User: The target is an HTH arsR-type domain-containing protein from Devosiaceae, possibly a single domain of it. The site mixes many arginines with a few acidic and nonpolar side chains. How does a nanobody accommodate so much charge while still burying surface?

Target: MSTALIDHGQLTDIAEIFRLLGDPGRLRIMLCCLEEAKPVGRIAEELSLPQPSVSRHLRLLRGSRLMARERKGKQVFYRVAEDNVRSILLNAVAHLADGPRP

Starting nanobody: EVQLVESGGGLVQAGGSLRLSCAASGFDFSSGLFTWYRQAPGKEREWVAAIDEDDDAFYADSVKGRFTISRDNSKNTVYLQMNSLKPEDTAVYYCNVDIDVSSVDFREYWGQGTQVTVSS

Modelled complex:
């Protein structure tokens, strides 16, 4: 889709995605789950955050389809929702590794 | 107007039980993430138990196996069943809810608190 065909509603949606990604806490949660889905308790432990704080961010990330919830038996796991989202995160990380910013 | 009203606190002997209630109004009850916090005199407020919009519950290590959080959507009420109470559970217990105010933000709301006192 060319940028000439993106309407105002789509621009607003894109801007909200970047606003969500612009929060370091939400970014840490997504990066924590890049390679595997994890239950909220493991995410909280790895990031040294209270579980309710992680759950609040996960709710927003699920609502914007940046993360997905999977139930496996009695446990619930969270993962980055799709390859396009994963690519956004990986490209941002790769950009930092390529050199100094202008 | 979002309101949370706690009740059910009181004085109880160690080993006893209490059930706290949090009556909620002014928002879509089923969509909130509810957390019970407690604050003992001279201590920082700490989370105790939470239940999310999918009815998944989680607990602080200090209360696992003794406390159970639940909700009743027909009564717009969240409960904290506290069993095997210890003197160190003595605190003011607060109900907290997080609700979405947009696709990118949430907002916290607090109740007034209810006192729980556990005597030895």
């Amino acid at each position: 889709m060319s940028t000439a065909l993106i309407d105002h509603g789509q621009l607003t949606d894109i801007a909200e995605i970047f606003r969500l990604l612009g929060d370091p806490g939400r970014l840490r949660i997504m990066l924590c789950c890049l390679e595997e889905a994890k239950p909220v308790g493991r995410i909280a432990e790895e990031l040294s955050l209270p579980q309710p704080s992680v759950s609040r961010h996960l709710r927003l990330l699920r609502g914007s389809r940046l993360m997905a919830r999977e139930r496996k038996g009695k446990q619930v796991f969270y993962r980055v929702a799709e390859d396009n989202v994963r690519s956004i995160l990986l490209n941002a990380v790769a950009h930092l590794a390529d050199g100094p910013r202008p | 107007e979002v309101q949370l009203v706690e009740s059910g606190g009181g004085l109880v002997q160690a080993g006893g039980s209490l059930r706290l209630s949090c009556a909620a109004s002014g928002f879509d009850f089923s969509s909130g993430l509810f957390t019970w916090y407690r604050q003992a005199p001279g201590k920082e407020r700490e989370w105790v138990a939470a239940i999310d919009e999918d009815d998944d519950a989680f607990y602080a290590d200090s209360v696992k196996g003794r406390f159970t959080i639940s909700r009743d959507n027909s009564k717009n009420t969240v409960y904290l069943q506290m069993n095997s109470l210890k003197p160190e559970d003595t605190a003011v217990y607060y109900c907290n809810v997080d609700i979405d105010v947009s696709s990118v933000d949430f907002r916290e709301y607090w109740g007034q608190g209810t006192q729980v006192t556990v005597s030895s």

Advisor: Arginine offers both a charged tip for salt bridges and a hydrocarbon stem for packing, so each position involves a choice. All structures and binding changes here are computed, not measured. Numbering runs sequentially along each chain, with no antibody scheme. Substitutions are always in the binder, and each trial is compared with the parent, the best design so far.

User: The first trial combines Thr35 to Ser, Phe58 to Leu and Ile99 to Trp. Thr35 rests on the target's Pro52, Phe58 lies against its Gln51, and Ile99 grazes its Arg59.

Advisor: Predicted binding is much weaker, with no reliable pose. Shrinking two packing residues or adding a bulky tryptophan could each be responsible.

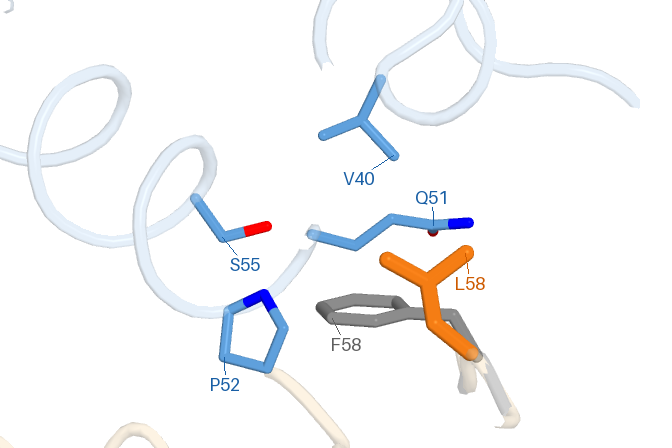
Phe58 to Leu, overlaid on the parent's pose near target Val40, Gln51, Pro52 and Ser55, with the old side chain gray, the new orange and the target blue. Here and below, any dashes link polar atoms that lie close in one sampled model; some don't hold up in repeat predictions, and the text doesn't count them.

User: What about Ser31 to Arg with Asp56 to Ser? Ser31 skims the target's Arg59, while Asp56 pairs with its Arg69 and Arg71.

Advisor: This variant is predicted to bind more weakly. Arg31 makes a backbone hydrogen bond to the target's Arg59 but brings positive charge close to it, and Ser56 has no lasting partner. Repulsion and lost salt bridges probably both contribute.

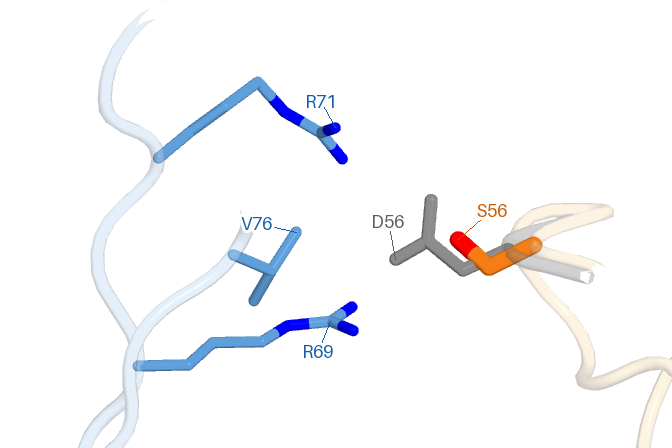
Asp56 to Ser, with target Arg69, Arg71 and Val76.

User: And Asp54 to Gly with Val104 to Gly? Asp54 forms salt bridges with the target's Arg62 and Arg69, and Val104 nestles against its Glu16, Arg19 and Leu20.

Advisor: The design is expected to bind far more weakly, and its placement becomes uncertain. Glycine removes both side chains and may loosen both loops.

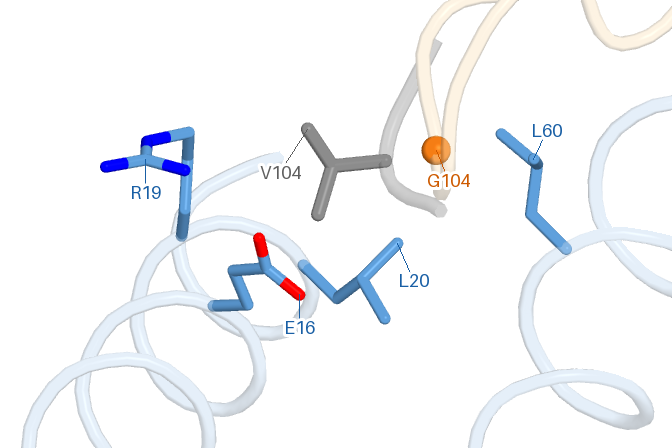
Val104 to Gly, overlaid on the parent's pose near target Glu16, Arg19, Leu20 and Leu60.

User: Next come Phe58 to Tyr, Asn96 to Trp and Asp98 to Tyr. Phe58 meets the target's Gln51, and Asn96 brushes its Arg56. Asp98 pairs with that arginine and hydrogen-bonds to target Arg59 through the backbone.

Advisor: Much weaker binding is predicted, again without a trustworthy pose. Losing the acid while crowding large rings around the target's Arg56 is a plausible cause.

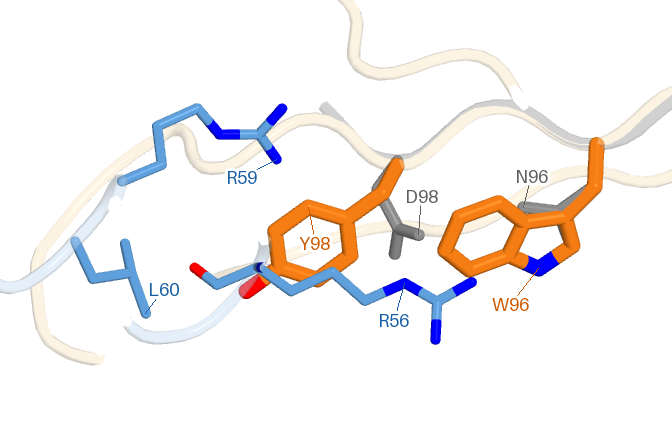
Asp98 to Tyr and Asn96 to Trp, overlaid on the parent's pose near target Arg56, Arg59 and Leu60.

User: What does Asp100 to Ile do alone? The aspartate, in CDR3, lies against the target's Arg59 and forms a salt bridge with it.

Advisor: It is predicted to bind more tightly and becomes the parent. Ile100 packs against the target's Arg59 and Leu60, while the binder's Asp98 picks up a salt bridge to Arg59. The likely gain is nonpolar burial, with a neighbor taking over the charge pairing.

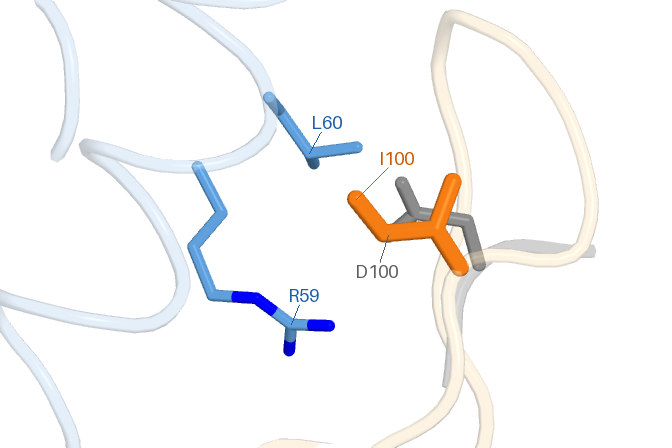
Asp100 to Ile, with target Arg59 and Leu60.

User: Now Ser31 to Thr, Asp54 to Tyr and Asp105 to Ser. Ser31 has a backbone hydrogen bond to the target's Arg59, Asp54 pairs with its Arg62 and Arg69, and Asp105 just reaches its Leu60.

Advisor: Predicted binding is about the same, so the parent stays. Tyr54 lies against both arginines and hydrogen-bonds to Arg62, which also regains a salt bridge with the binder's Glu53. These contacts may offset the lost acid. Thr31 and Ser105 behave like their predecessors.

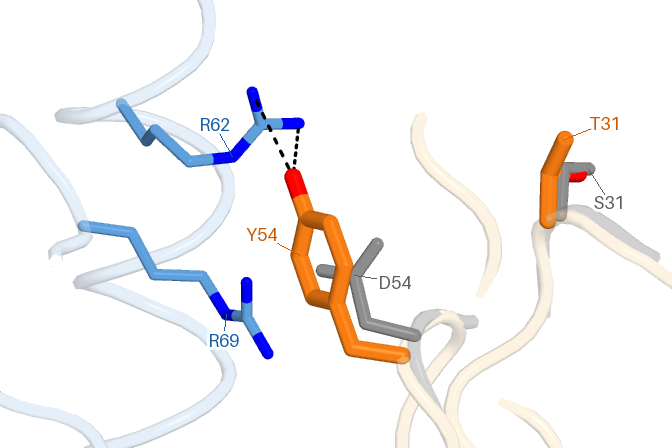
Asp54 to Tyr and Ser31 to Thr, with target Arg62 and Arg69.

User: How about Gly32 to Tyr, in CDR1? The glycine hardly contacts the target's Arg59.

Advisor: The prediction is for far weaker binding. Tyr32 packs on Arg59, but the binder's Leu33 loses its packing against target Arg56 and Arg59. The ring seems to displace a more useful neighbor.

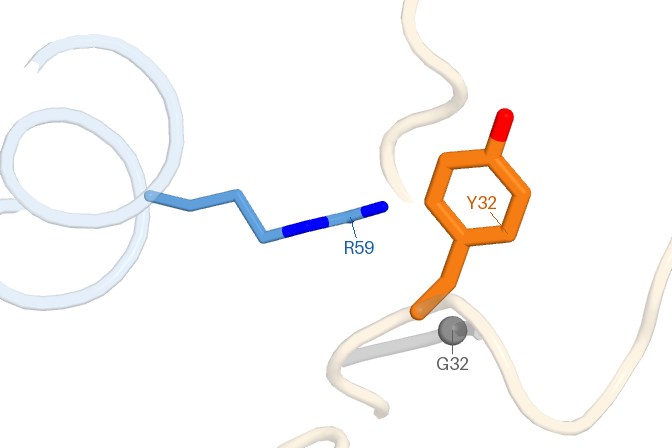
Gly32 to Tyr, with target Arg59.

User: And Ser31 to Thr by itself, at that backbone hydrogen bond to the target's Arg59?

Advisor: The variant is predicted to bind about as tightly as the parent, which stays. The bond survives, as expected of one that doesn't use this side chain.

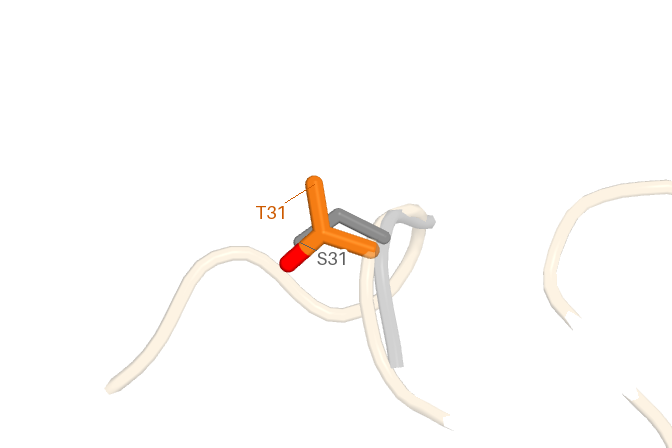
Ser31 to Thr, with no target residue near enough to draw.

User: Consider Glu53 to Trp, Phe58 to Asn and Asp98 to Tyr. Glu53 pairs with the target's Arg59, Phe58 covers its Val40, Gln51 and Ser55, and Asp98 bridges its Arg56 and Arg59.

Advisor: This one is predicted to bind much more weakly, and no dependable pose emerges. It removes acids facing arginines along with an aromatic contact. Both variants containing Tyr98 fare badly, though neither isolates it.

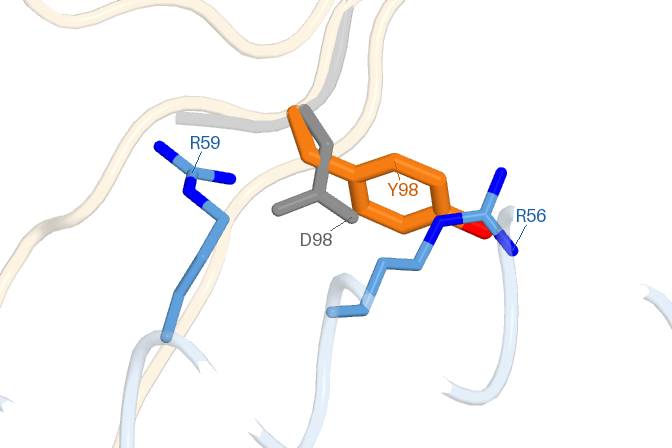
Asp98 to Tyr, overlaid on the parent's pose near target Arg56 and Arg59.

User: Then Glu53 to Asp, Asp54 to Tyr and Ser103 to Arg? Glu53 pairs with the target's Arg59, Asp54 with its Arg62 and Arg69, and Ser103 hydrogen-bonds to its Glu16.

Advisor: Tighter binding is predicted, and all three substitutions carry forward. Asp53 pairs with the target's Arg62, Tyr54 packs on its Arg62 and Arg69, and Arg103 forms salt bridges with its Asp13 and Glu16. Matching that acidic patch is an attractive explanation, but the credit cannot be divided.

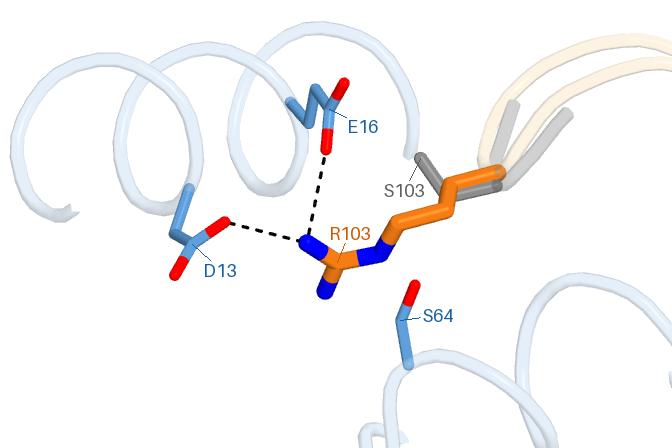
Ser103 to Arg, with target Asp13, Glu16 and Ser64.

User: Suppose Tyr54 to Asp and Ile100 to Asp restore the original acids. Tyr54 rests on the target's Arg62 and Arg69, and Ile100 on its Arg59 and Leu60.

Advisor: The reversal is predicted to bind more weakly. Both aspartates form salt bridges, but position 100 no longer packs on the target's Leu60, and the binder's Asp98 loses its salt bridge to Arg59. Given the earlier single substitution, losing the isoleucine probably matters.

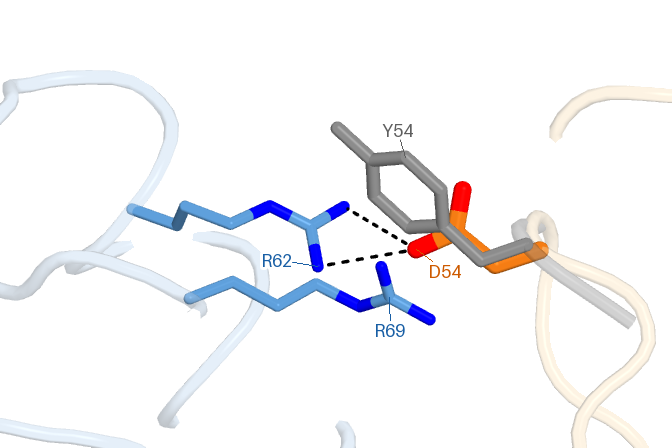
Tyr54 to Asp, with target Arg62 and Arg69.

User: What of Val104 to Thr? The valine sits against the target's Glu16, Arg19 and Leu20.

Advisor: Little changes in predicted binding, and valine stays. Threonine keeps the same contacts, suggesting that a small branched shape matters more here than being wholly nonpolar.

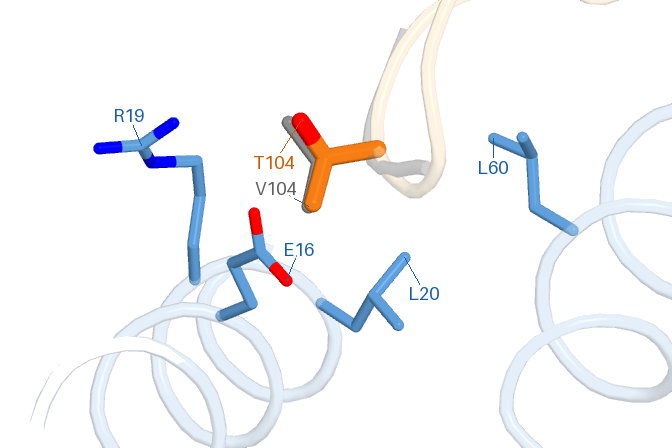
Val104 to Thr, with target Glu16, Arg19, Leu20 and Leu60.

User: Take Ile100 to Asn, Arg103 to Trp and Asp105 to Tyr. Ile100 packs on the target's Arg59 and Leu60, Arg103 pairs with its Asp13 and Glu16, and Asp105 grazes Leu60.

Advisor: Together they are predicted to bind far more weakly. Asn100 hydrogen-bonds to the target's Arg59, Trp103 lies on its Asp13, Ile17 and Ser64, and Tyr105 makes only glancing contact. These apparently cannot replace the isoleucine's packing and the arginine's salt bridges.

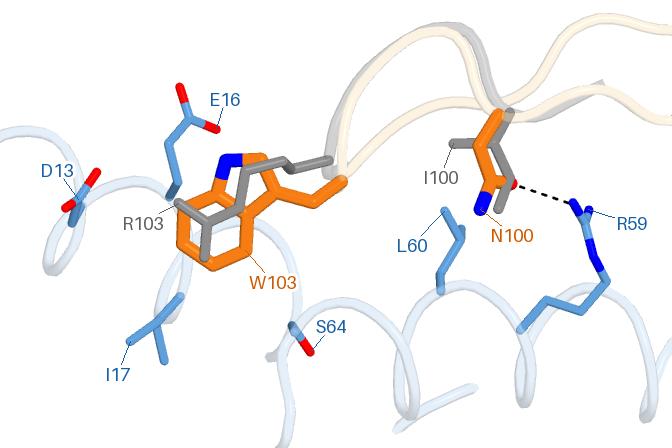
Arg103 to Trp and Ile100 to Asn, with target Asp13, Glu16, Ile17, Arg59, Leu60 and Ser64.

User: And Phe58 to Tyr alone? The ring lies on the target's Val40 and Gln51.

Advisor: Binding is predicted to be essentially unchanged, so phenylalanine stays. Tyrosine keeps both contacts. That points toward Trp96 or Tyr98 as the trouble in the earlier trial containing Tyr58.

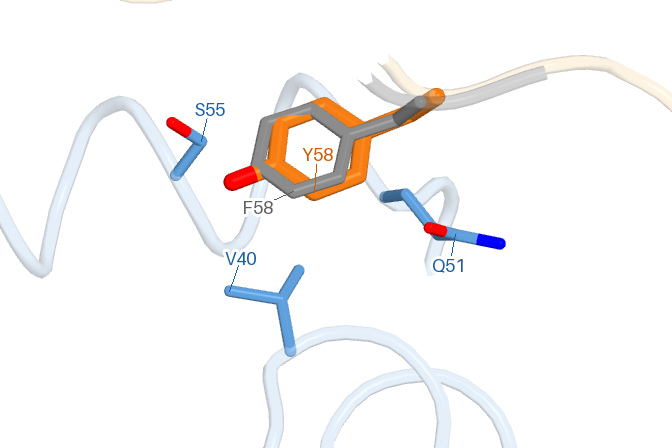
Phe58 to Tyr, with target Val40, Gln51 and Ser55.

User: What about Thr35 to Leu with Ile100 to Met? Thr35 touches the target's Pro52, and Ile100 its Arg59 and Leu60.

Advisor: The pair is predicted to bind much more weakly. Both new residues keep those partners, but the binder's Ala50 loses target Pro52, and its Phe106 loses target His57. The longer side chains may disturb the fit, although the contacts don't fully explain so large a drop.

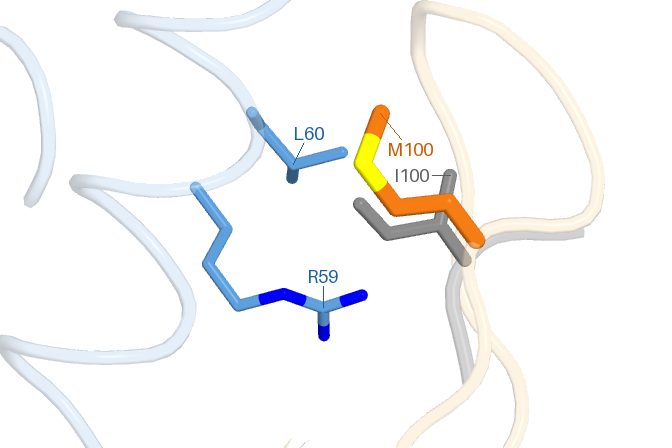
Ile100 to Met, with target Arg59 and Leu60.

User: Next are Asp52 to Ser and Arg103 to Pro. Asp52 brushes the target's Ser55 and Tyr78, while Arg103 pairs with its Asp13 and Glu16.

Advisor: Predicted binding weakens. Ser52 still skims the target's Ser55, and Pro103 packs on its Glu16 without any salt bridge. Several CDR1 contacts also disappear, so the cost may combine lost charge pairing with a shifted fit.

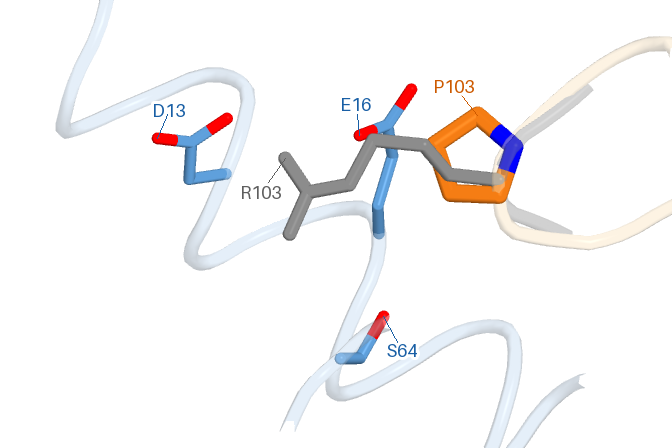
Arg103 to Pro, with target Asp13, Glu16 and Ser64.

User: How do Gly32 to Ser and Phe106 to Thr fare? Gly32 lightly touches the target's Arg59, and Phe106 packs on its Arg56, His57 and Leu60.

Advisor: This design is predicted to bind more tightly and becomes the parent. Ser32 still only grazes Arg59, Thr106 packs on Leu60 alone, and the binder's Ile100 loses its packing on that leucine. These contacts don't explain the gain, and neither substitution is isolated.

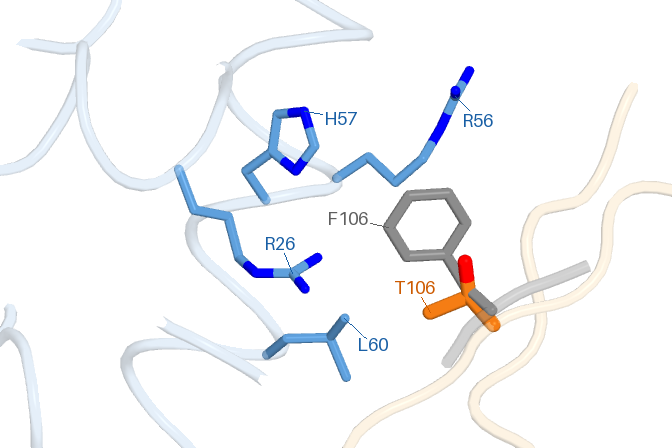
Phe106 to Thr, with target Arg26, Arg56, His57 and Leu60.

User: And Leu33 to Asp? The leucine lies against the target's Ser55, Arg56 and Arg59.

Advisor: It is predicted to bind more weakly. Asp33 forms a salt bridge with Arg59 but gives up packing on Ser55 and Arg56, and the CDR2 contacts rearrange. Filling this space appears more valuable than adding an acid.

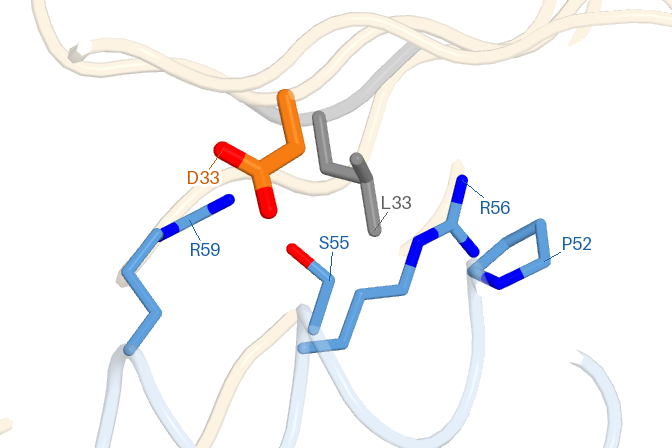
Leu33 to Asp, with target Pro52, Ser55, Arg56 and Arg59.

User: Which design is best overall?

Advisor: The one carrying Gly32 to Ser, Glu53 to Asp, Asp54 to Tyr, Asp100 to Ile, Ser103 to Arg and Phe106 to Thr. It is predicted to bind much more tightly than the starting nanobody, with a confidently modelled interface.

Final nanobody: EVQLVESGGGLVQAGGSLRLSCAASGFDFSSSLFTWYRQAPGKEREWVAAIDDYDDAFYADSVKGRFTISRDNSKNTVYLQMNSLKPEDTAVYYCNVDIIVSRVDTREYWGQGTQVTVSS

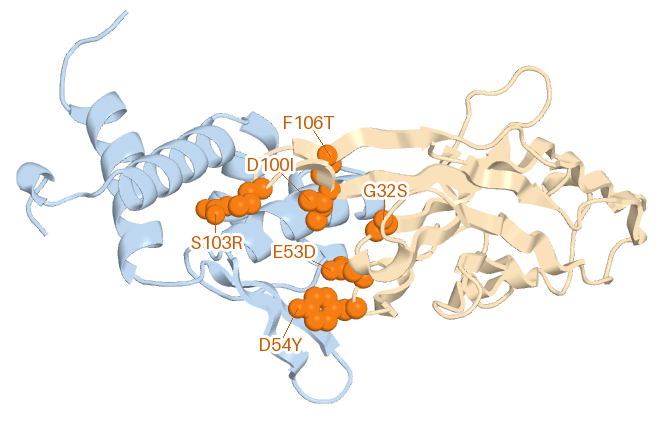
The whole final complex, with the target pale blue, the binder pale orange and side chains that differ from the start as orange spheres.

User: So what does this target want from a binder?

Advisor: The predictions favor a mix of acids and packing residues around the target's arginines. The binder's Asp98 and Glu108 pair with target Arg56, and Asp98 also with Arg59. Binder Asp53, Asp56 and Asp105 meet target Arg62, Arg69 and Arg19, respectively. Yet at binder positions 33 and 100, leucine and isoleucine do better than aspartate, even though it forms a salt bridge. Position 54 accepts tyrosine or aspartate.

Elsewhere, the favored designs put the binder's Arg103 against the target's acidic Asp13 and Glu16, a small branched residue at 104 against its Leu20, and Thr106 on its Leu60. An aromatic residue at binder position 58 covers target Val40 and Gln51, while binder Thr35, Trp47 and Ala50 surround target Pro52.

The predictions argue against a bulky ring at binder position 32. With less certainty, since these substitutions come in groups, they also disfavor positive charge at 31, large rings at 96 and 98, resizing Thr35, and stripping the side chains from 54 and 104.